# Reshaping a nanobody against Csm2

The surface covered by our nanobody was a mostly helical patch of the bacterial CRISPR system protein Csm2, where leucines, phenylalanines and a methionine lay among polar and charged side chains. All structures and effects on binding were modeled, and none was tested experimentally.

The target sequence: MTGNALSLNKQANELGQYFAQGGERDRLSSSQIRNVLDKLQRMKSFDLTKLQLLRPLLAYAAGRHGGKVKELQKISDQAIQMVQNDQHFVNFKNFFEAIVAYHRYHGGK

The starting nanobody: QVQLQESGGGLVQAGGSLRLSCAVSGIYVMFATTYWYRQAPGKQRELVAIIRINGRIKYADSAKGRFTISRDNTKNTVYLQMDNLKPEDTAVYYCNARFLFGQYWGQGTQVTVSS

Structure prediction before any mutation:
């Protein structure tokens, strides 16, 4: 699905830029979501149970850190609910990882 | 369930103005790319305006200087303000939103500009 991949990449770049903006207290730090990122990166294929378990981890990170972590939690929670098959999972995993990568590209820490 | 509902269309005299609304539920417009398209009878659907996640805006040449796209994140709604309307602007106007691997369309709202 070439059109989806191009669209997801562009969306991730724009979100990464948004998350890198603001003062140090407002901007996203990758350390705030490290646990979720690590768990996601270790998933090799679609696993509904493991994917659903990321949702409370995101909520915990959002509750603990506030700020833009809450917005990332909202986006990611909606995205996880849209994942219904292996292709959707690959797209979601790539999307989340791309947001983090573009966050760094745009000057985030 | 993602739903997009356009409103604000109608009959207006040339030179007049209309504001179209696209009310969105099920996704956040702040984190989606939203498009306005239009389609006149017998013609292909054409892009009118885009508002991107980062707030960057683009207009089709036919809309520049006359139309303004905007969004209200509090109401989860995207608008198209259309000024100095011309008979050529007569069409069904559609909003379209793209979030993740989904693309969503409204049912459209008719705009008719009389001379």
């Amino acid at each position: 699905m070439t059109g989806n991949a191009l669209s997801l990449n562009k969306q991730a770049n724009e979100l990464g830029q948004y998350f890198a903006q603001g003062g140090e207290r407002d901007r996203l730090s990758s350390s705030q979501i490290r646990n979720v990122l690590d768990k996601l990166q270790r998933m090799k294929s679609f696993d509904l149970t493991k994917l659903q378990l990321l949702r409370p981890l995101l909520a915990y990170a959002a509750g603990r850190h506030g700020g833009k972590v809450k917005e990332l939690q909202k986006i990611s929670d909606q995205a996880i609910q849209m994942v219904q098959n292996d292709q959707h999972f690959v797209n979601f995993k790539n999307f989340f990882e791309a947001i983090v990568a573009y966050h760094r590209y745009h000057g985030g820490k | 369930q993602v739903q997009l509902q356009e409103s604000g269309g109608g009959l207006v005299q040339a030179g007049g103005s209309l504001r179209l609304s696209c009310a969105v539920s099920g996704i956040y417009v702040m984190f989606a790319t939203t498009y306005w398209y239009r389609q006149a009878p017998g013609k292909q659907r054409e892009l009118v305006a885009i508002i991107r996640i980062n707030g960057r805006i683009k207009y089709a040449d036919s809309a520049k200087g006359r139309f303004t796209i905007s969004r209200d994140n509090t109401k989860n709604t995207v608008y198209l303000q259309m000024d100095n309307l011309k008979p050529e602007d007569t069409a069904v106007y559609y909003c379209n939103a793209r979030f993740l691997f989904g693309q969503y369309w409204g049912q459209g709202t008719q705009v008719t500009v009389s001379s």

Numbering ran sequentially along each chain, not by an antibody scheme. Every change was made in the nanobody, and each mutant was built on and compared with the best design so far, the baseline.

## Arg52 to Tyr

Arg52, in CDR2, formed a salt bridge with target Glu14 while lying against the like-charged Lys10. With Tyr there, the interface was predicted to become weaker. The model could not place the new residue reliably. Losing the salt bridge probably cost more than relieving the repulsion gained.

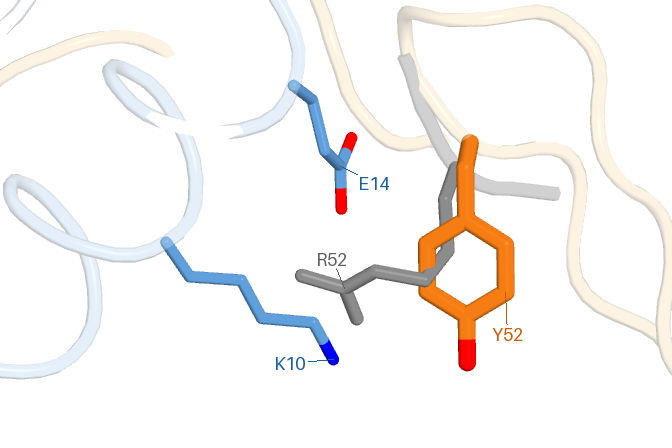
Arg52 to Tyr near target Lys10 and Glu14, with the old side chain gray, the new one orange and target residues blue. Dashes in these pictures mark polar contacts in a single prediction; the discussion ignores those that don't recur across predictions.

## Met30 to Lys

Met30, in CDR1, rested against target Tyr18. According to the structural model, Lys increased binding, and this mutant became the baseline. Lys kept that contact, hydrogen-bonded to Tyr18 and formed a salt bridge with target Glu71. It likely suited the spot because its carbon chain could replace methionine's while its charged tip found partners.

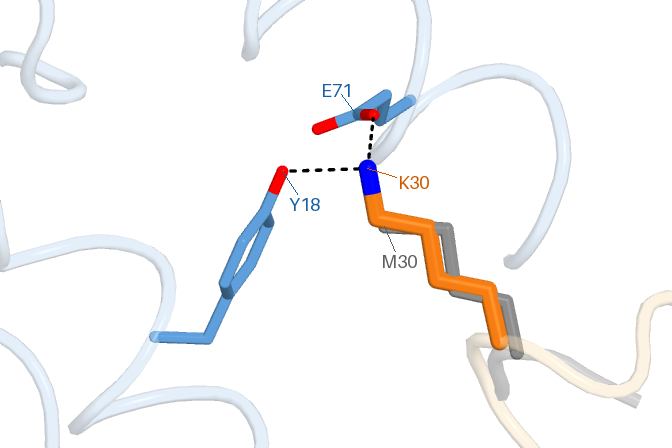
Met30 to Lys beside target Tyr18 and Glu71.

## Phe99 to Leu

Phe99, in CDR3, lay across target Ile75, Gln78 and Met82. On this prediction, Leu would make binding much weaker. It only grazed those residues and Gln11, suggesting that a hydrophobic side chain also needed the ring's reach and breadth.

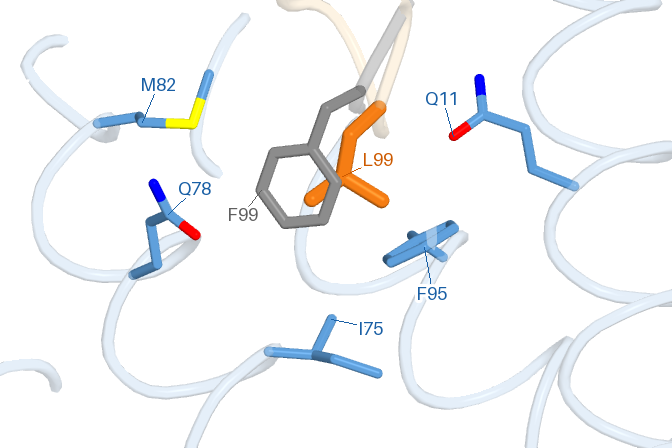
Phe99 to Leu among target Gln11, Ile75, Gln78, Met82 and Phe95.

## Tyr28 to Met and Phe31 to Leu

In CDR1, Tyr28 touched target Lys74 and Gln78, and Phe31 touched Leu15, Glu71 and Ile75. When we examined predicted binding, the result was a loss relative to the baseline. Met28 shifted to target Glu71, while Leu31 met Leu15, Tyr18 and Ile75. Other contacts rearranged, including Lys30 losing its packing against target Tyr18. Removing two rings may have loosened the fit, but neither change could be blamed alone.

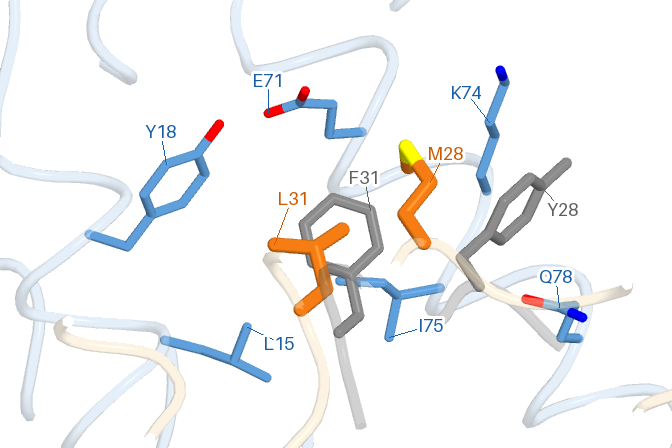
Tyr28 to Met and Phe31 to Leu near target Leu15, Tyr18, Glu71, Lys74, Ile75 and Gln78.

## Phe31 to Val

Next, Phe31 alone was changed, at its seat against target Leu15, Glu71 and Ile75. The Val mutant was expected to bind far less tightly than the baseline. Its modeled position was uncertain, but valine was plausibly too short to span that patch.

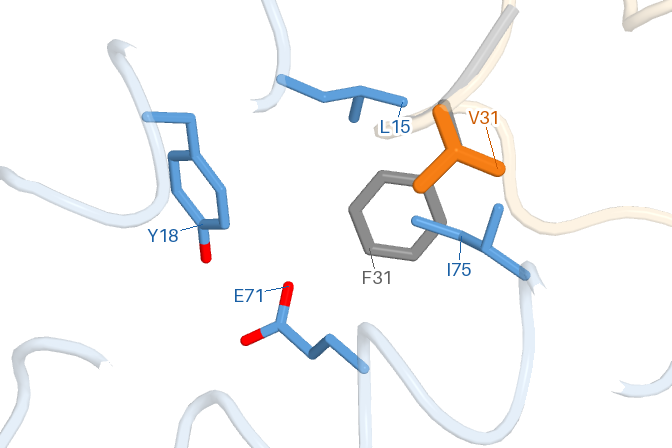
Phe31 to Val near target Leu15, Tyr18, Glu71 and Ile75.

## Tyr28 to Phe

Here Tyr28, lying against target Lys74 and Gln78, lost just its hydroxyl. Against the target, the mutant performed on par with the baseline in the model, and was not adopted. Phe retained only the Lys74 contact, so the hydroxyl and the packing against Gln78 seemed dispensable.

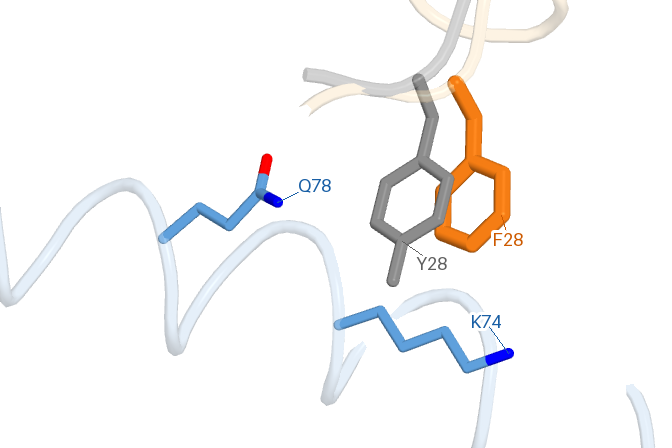
Tyr28 to Phe beside target Lys74 and Gln78.

## Tyr104 to Ala

Tyr104, in CDR3, merely brushed target Met82. With Ala, the interface was predicted to become much weaker. No dependable arrangement emerged, and so faint an original contact did not explain so large a loss.

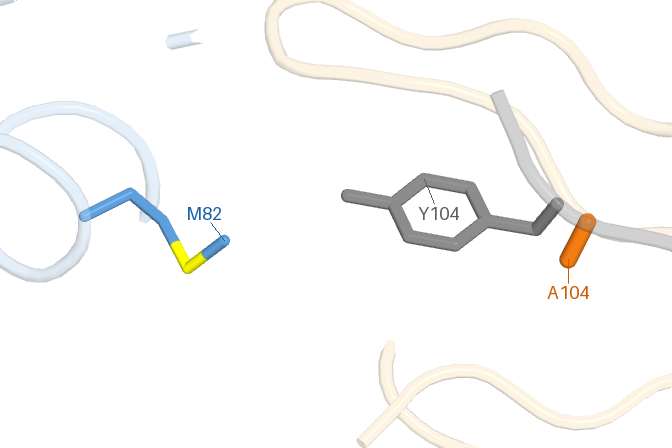
Tyr104 to Ala near target Met82.

## Phe99 to Arg and Tyr104 to Trp

This mutant altered both Phe99, on target Ile75, Gln78 and Met82, and Tyr104, at the edge of Met82. According to the structural model, the pair sharply decreased binding. Neither new residue could be located with confidence. A charge on that largely hydrophobic patch was a plausible cause, though the bulkier Trp could also have contributed.

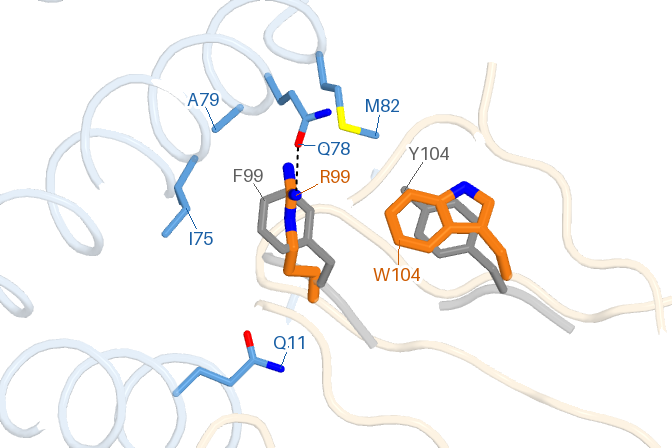
Phe99 to Arg and Tyr104 to Trp near target Gln11, Ile75, Gln78, Ala79 and Met82.

## Ile27 to Glu and Ile53 to Leu

Ile27, in CDR1, skimmed target Gln78, while Ile53, in CDR2, nestled against Gln11, Glu14 and Leu15. On this prediction, the two changes would make binding far weaker. The model settled on no clear placement. Either the new charge or the altered branching might have disturbed its loop.

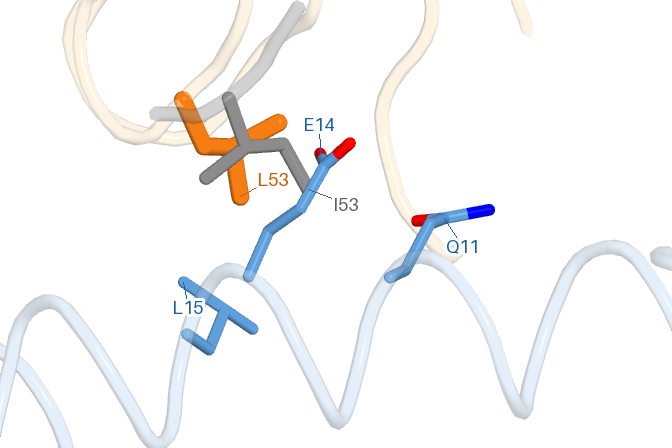
Ile53 to Leu near target Gln11, Glu14 and Leu15.

## Leu100 to Phe

Leu100, in CDR3, sat in a pocket formed by target Leu8, Ala79, Met82 and Phe95, with its backbone hydrogen-bonded to Gln11. For Phe, the computed binding showed a large gain, and this mutant became the baseline. The ring kept all those contacts and reached target Asn91 and Phe92. Nearby, Phe99 gained target Ala79 and Phe101 lost Asn91. The pocket apparently had room that leucine had left unfilled.

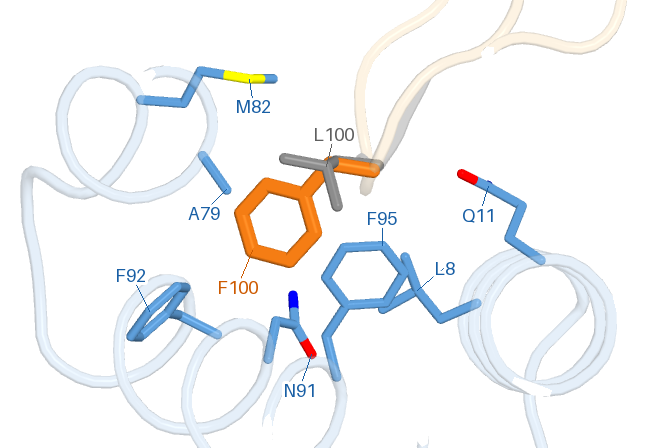
Leu100 to Phe among target Leu8, Gln11, Ala79, Met82, Asn91, Phe92 and Phe95.

## Gly102 to Asp

Gly102, in CDR3, made only glancing contact with target Met82. The Asp mutant was expected to bind about as well as the baseline, which stayed in place. Asp lay more fully against Met82, but a carboxylate presumably had little to gain from a nonpolar neighbor.

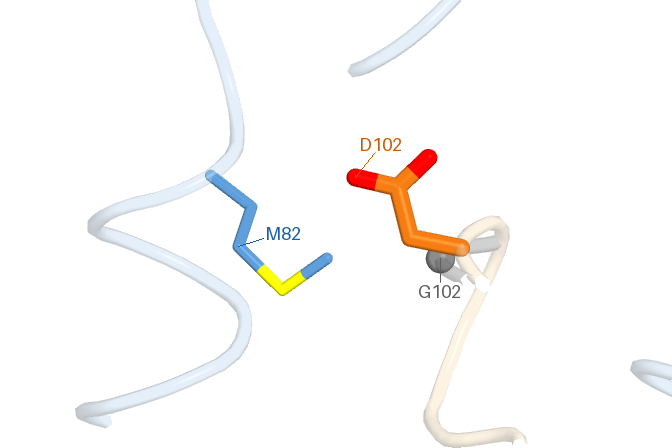
Gly102 to Asp beside target Met82.

## Phe100 to Met and Tyr104 to Leu

Phe100 occupied the target pocket, reaching Asn91 and Phe92, while Tyr104 skirted Met82. With both changed, the mutant performed worse than the baseline in the model. Met100 kept the pocket contacts except target Asn91, Leu104 made no lasting contact, and CDR1 contacts shifted. A flexible chain may have filled the pocket less well than a ring, although the two effects were not separated.

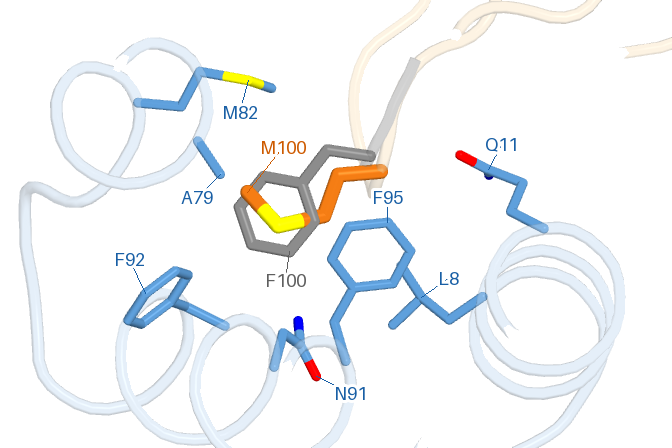
Phe100 to Met among target Leu8, Gln11, Ala79, Met82, Asn91, Phe92 and Phe95.

## Phe100 to Tyr

This change added a hydroxyl to Phe100, the ring enclosed by target Leu8, Ala79, Met82, Asn91, Phe92 and Phe95. The interface was predicted to become much weaker. Tyr kept most contacts and even hydrogen-bonded to the target backbone at His88 and Phe92. Those bonds probably did not repay the cost of stripping water from the hydroxyl and fitting it into a snug pocket.

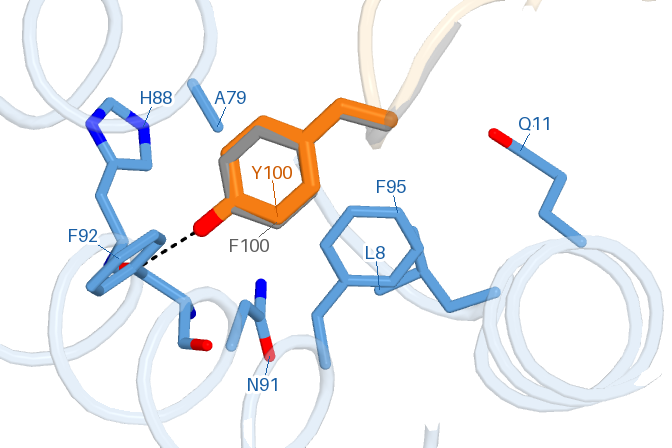
Phe100 to Tyr among target Leu8, Gln11, Ala79, His88, Asn91, Phe92 and Phe95.

## Asn54 to Leu and Arg98 to Glu

Asn54, in CDR2, touched target Glu14, and Arg98, in CDR3, lightly brushed Ser7 and Gln11. According to the structural model, the pair increased binding, and both changes entered the baseline. Leu54 spread across target Glu14, Gln17 and Tyr18, Glu98 hydrogen-bonded to Ser7, and Tyr28 slipped off Gln78. Either the broader packing or the new hydrogen bond could have helped.

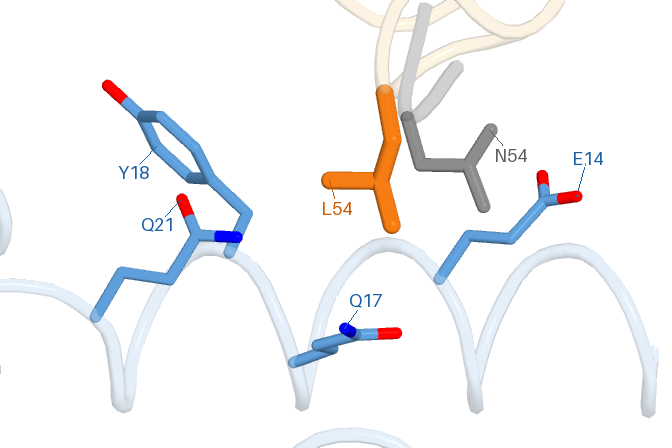
Asn54 to Leu near target Glu14, Gln17, Tyr18 and Gln21.

## Tyr28 to Gln and Phe99 to His

Tyr28 now leaned on target Lys74, and Phe99 covered Ile75, Gln78, Ala79 and Met82. On this prediction, replacing both would make binding much weaker. Gln28 scarcely reached target Lys74, His99 only grazed Gln11 and Gln78, and Phe100 lost Met82. This fitted a need for a large nonpolar ring at 99, though Gln28 may have shared responsibility.

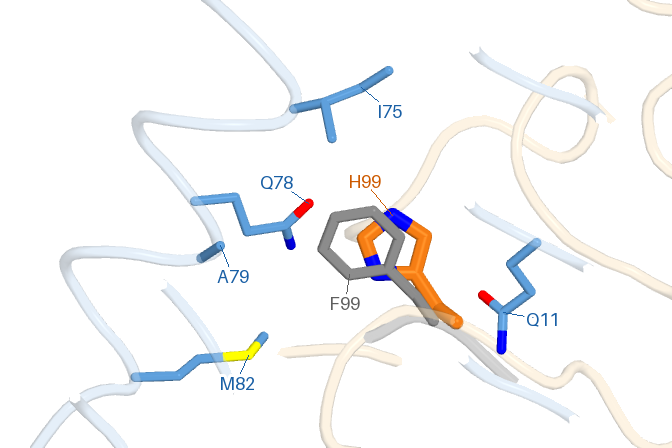
Phe99 to His near target Gln11, Ile75, Gln78, Ala79 and Met82.

## Phe31 to Tyr

In this baseline, Phe31 contacted target Leu15, Tyr18, Glu71 and Ile75. For Tyr, predicted binding came out level with the baseline, so Phe stayed. The hydroxyl hydrogen-bonded to target Glu71, while the Tyr18 contact disappeared. Keeping a ring seemed to matter more than adding the bond.

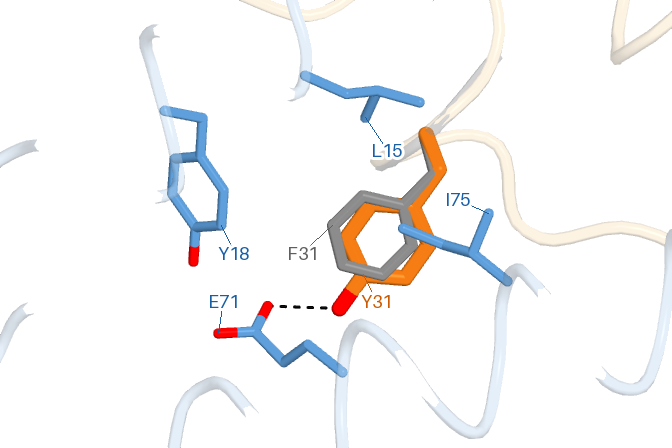
Phe31 to Tyr among target Leu15, Tyr18, Glu71 and Ile75.

## Tyr104 to Gly

Tyr104 still had only a faint contact with target Met82. The Gly mutant was expected to bind as well as the baseline, and was not kept. Gly made no persistent contact, while Phe99 gained target Phe95 and Gly26 lost its backbone hydrogen bond to Gln78. The contacts did not explain why Gly was tolerated when Ala was not, though the baseline had changed in between.

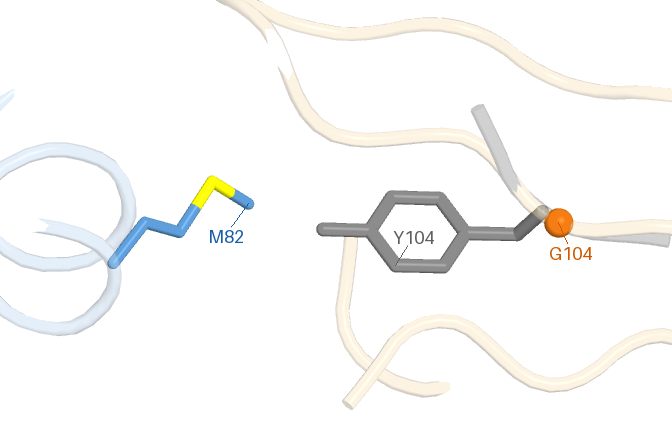
Tyr104 to Gly near target Met82.

## Leu54 to Thr

Leu54 lay along target Glu14, Gln17 and Tyr18. With Thr, the mutant performed on par with the baseline in the model, and Leu remained. Thr touched only Glu14, so leucine's extra reach seemed unnecessary. That hinted, without proving it, that Glu98 had contributed to the earlier paired gain.

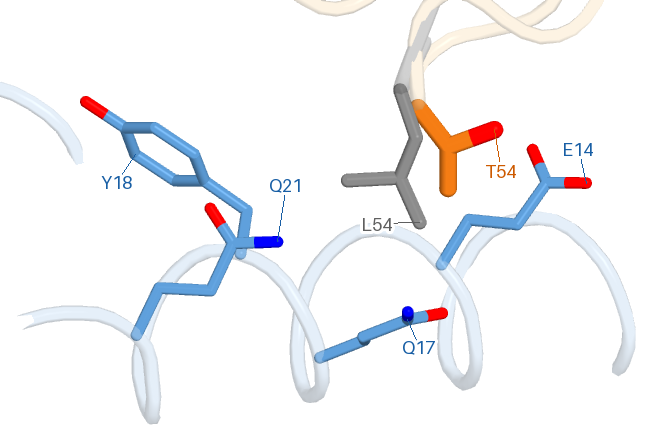
Leu54 to Thr near target Glu14, Gln17, Tyr18 and Gln21.

## Ile27 to Met

Ile27 sat just within reach of target Gln78. With Met, the interface was predicted to become neither stronger nor weaker, and the baseline stood. Met touched Gln78 just as lightly, suggesting a peripheral position, while nanobody Lys58 drew near the like-charged target Lys10.

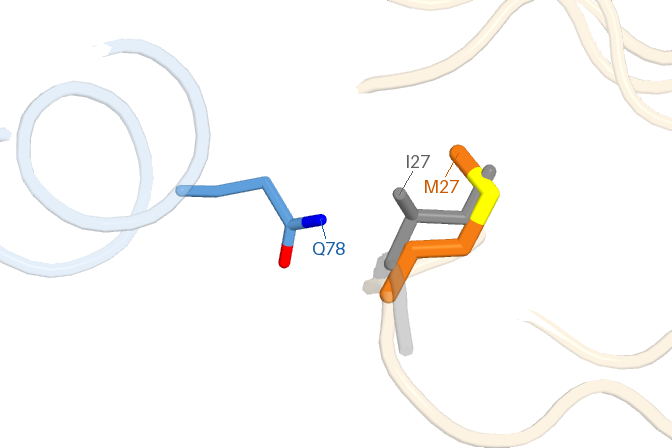
Ile27 to Met beside target Gln78.

## The resulting design

The best design carried Met30 to Lys, Asn54 to Leu, Arg98 to Glu and Leu100 to Phe. Its interface was confidently modeled, and its predicted binding was far better than that of the starting nanobody.

The final sequence: QVQLQESGGGLVQAGGSLRLSCAVSGIYVKFATTYWYRQAPGKQRELVAIIRILGRIKYADSAKGRFTISRDNTKNTVYLQMDNLKPEDTAVYYCNAEFFFGQYWGQGTQVTVSS

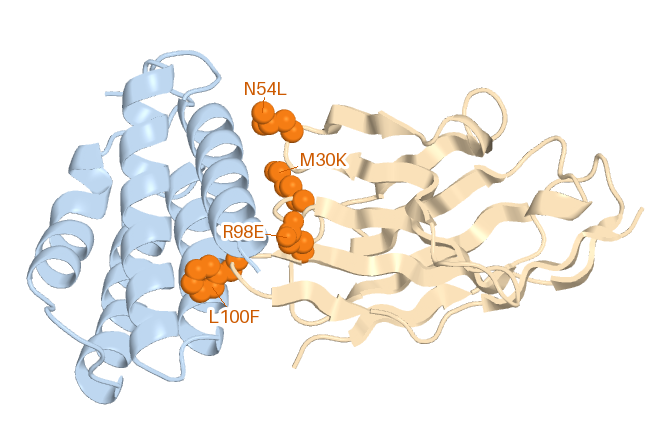
The final complex, with the target pale blue, the nanobody pale orange and side chains that differ from the start as orange spheres.

## What Csm2 asked of a binder

Above all, the predictions favored nonpolar aromatic rings in CDR3: Phe100 in the target pocket lined by Leu8, Ala79, Met82, Phe92 and Phe95, and Phe99 across Ile75, Gln78 and Met82. In CDR1, they favored Phe or Tyr at 31, over target Leu15 and Ile75.

Around that core, they favored positive side chains facing the target's acids, with Lys30 at Glu71 and Arg52 at Glu14. Glu98, bonded to target Ser7, was supported only as part of a pair. Ile53 and Phe101 also contacted the target but were never varied alone. Conservative choices at 27 and 28, Thr at 54 and Asp at 102 made little difference, while 104 gave mixed results.

The predictions argued against shrinking the rings at 31 or 99, giving up the salt bridge at 52, or putting a hydroxyl into the pocket at 100. In these models, fitting the target's hydrophobic surface appeared to count for more than simply adding hydrogen bonds.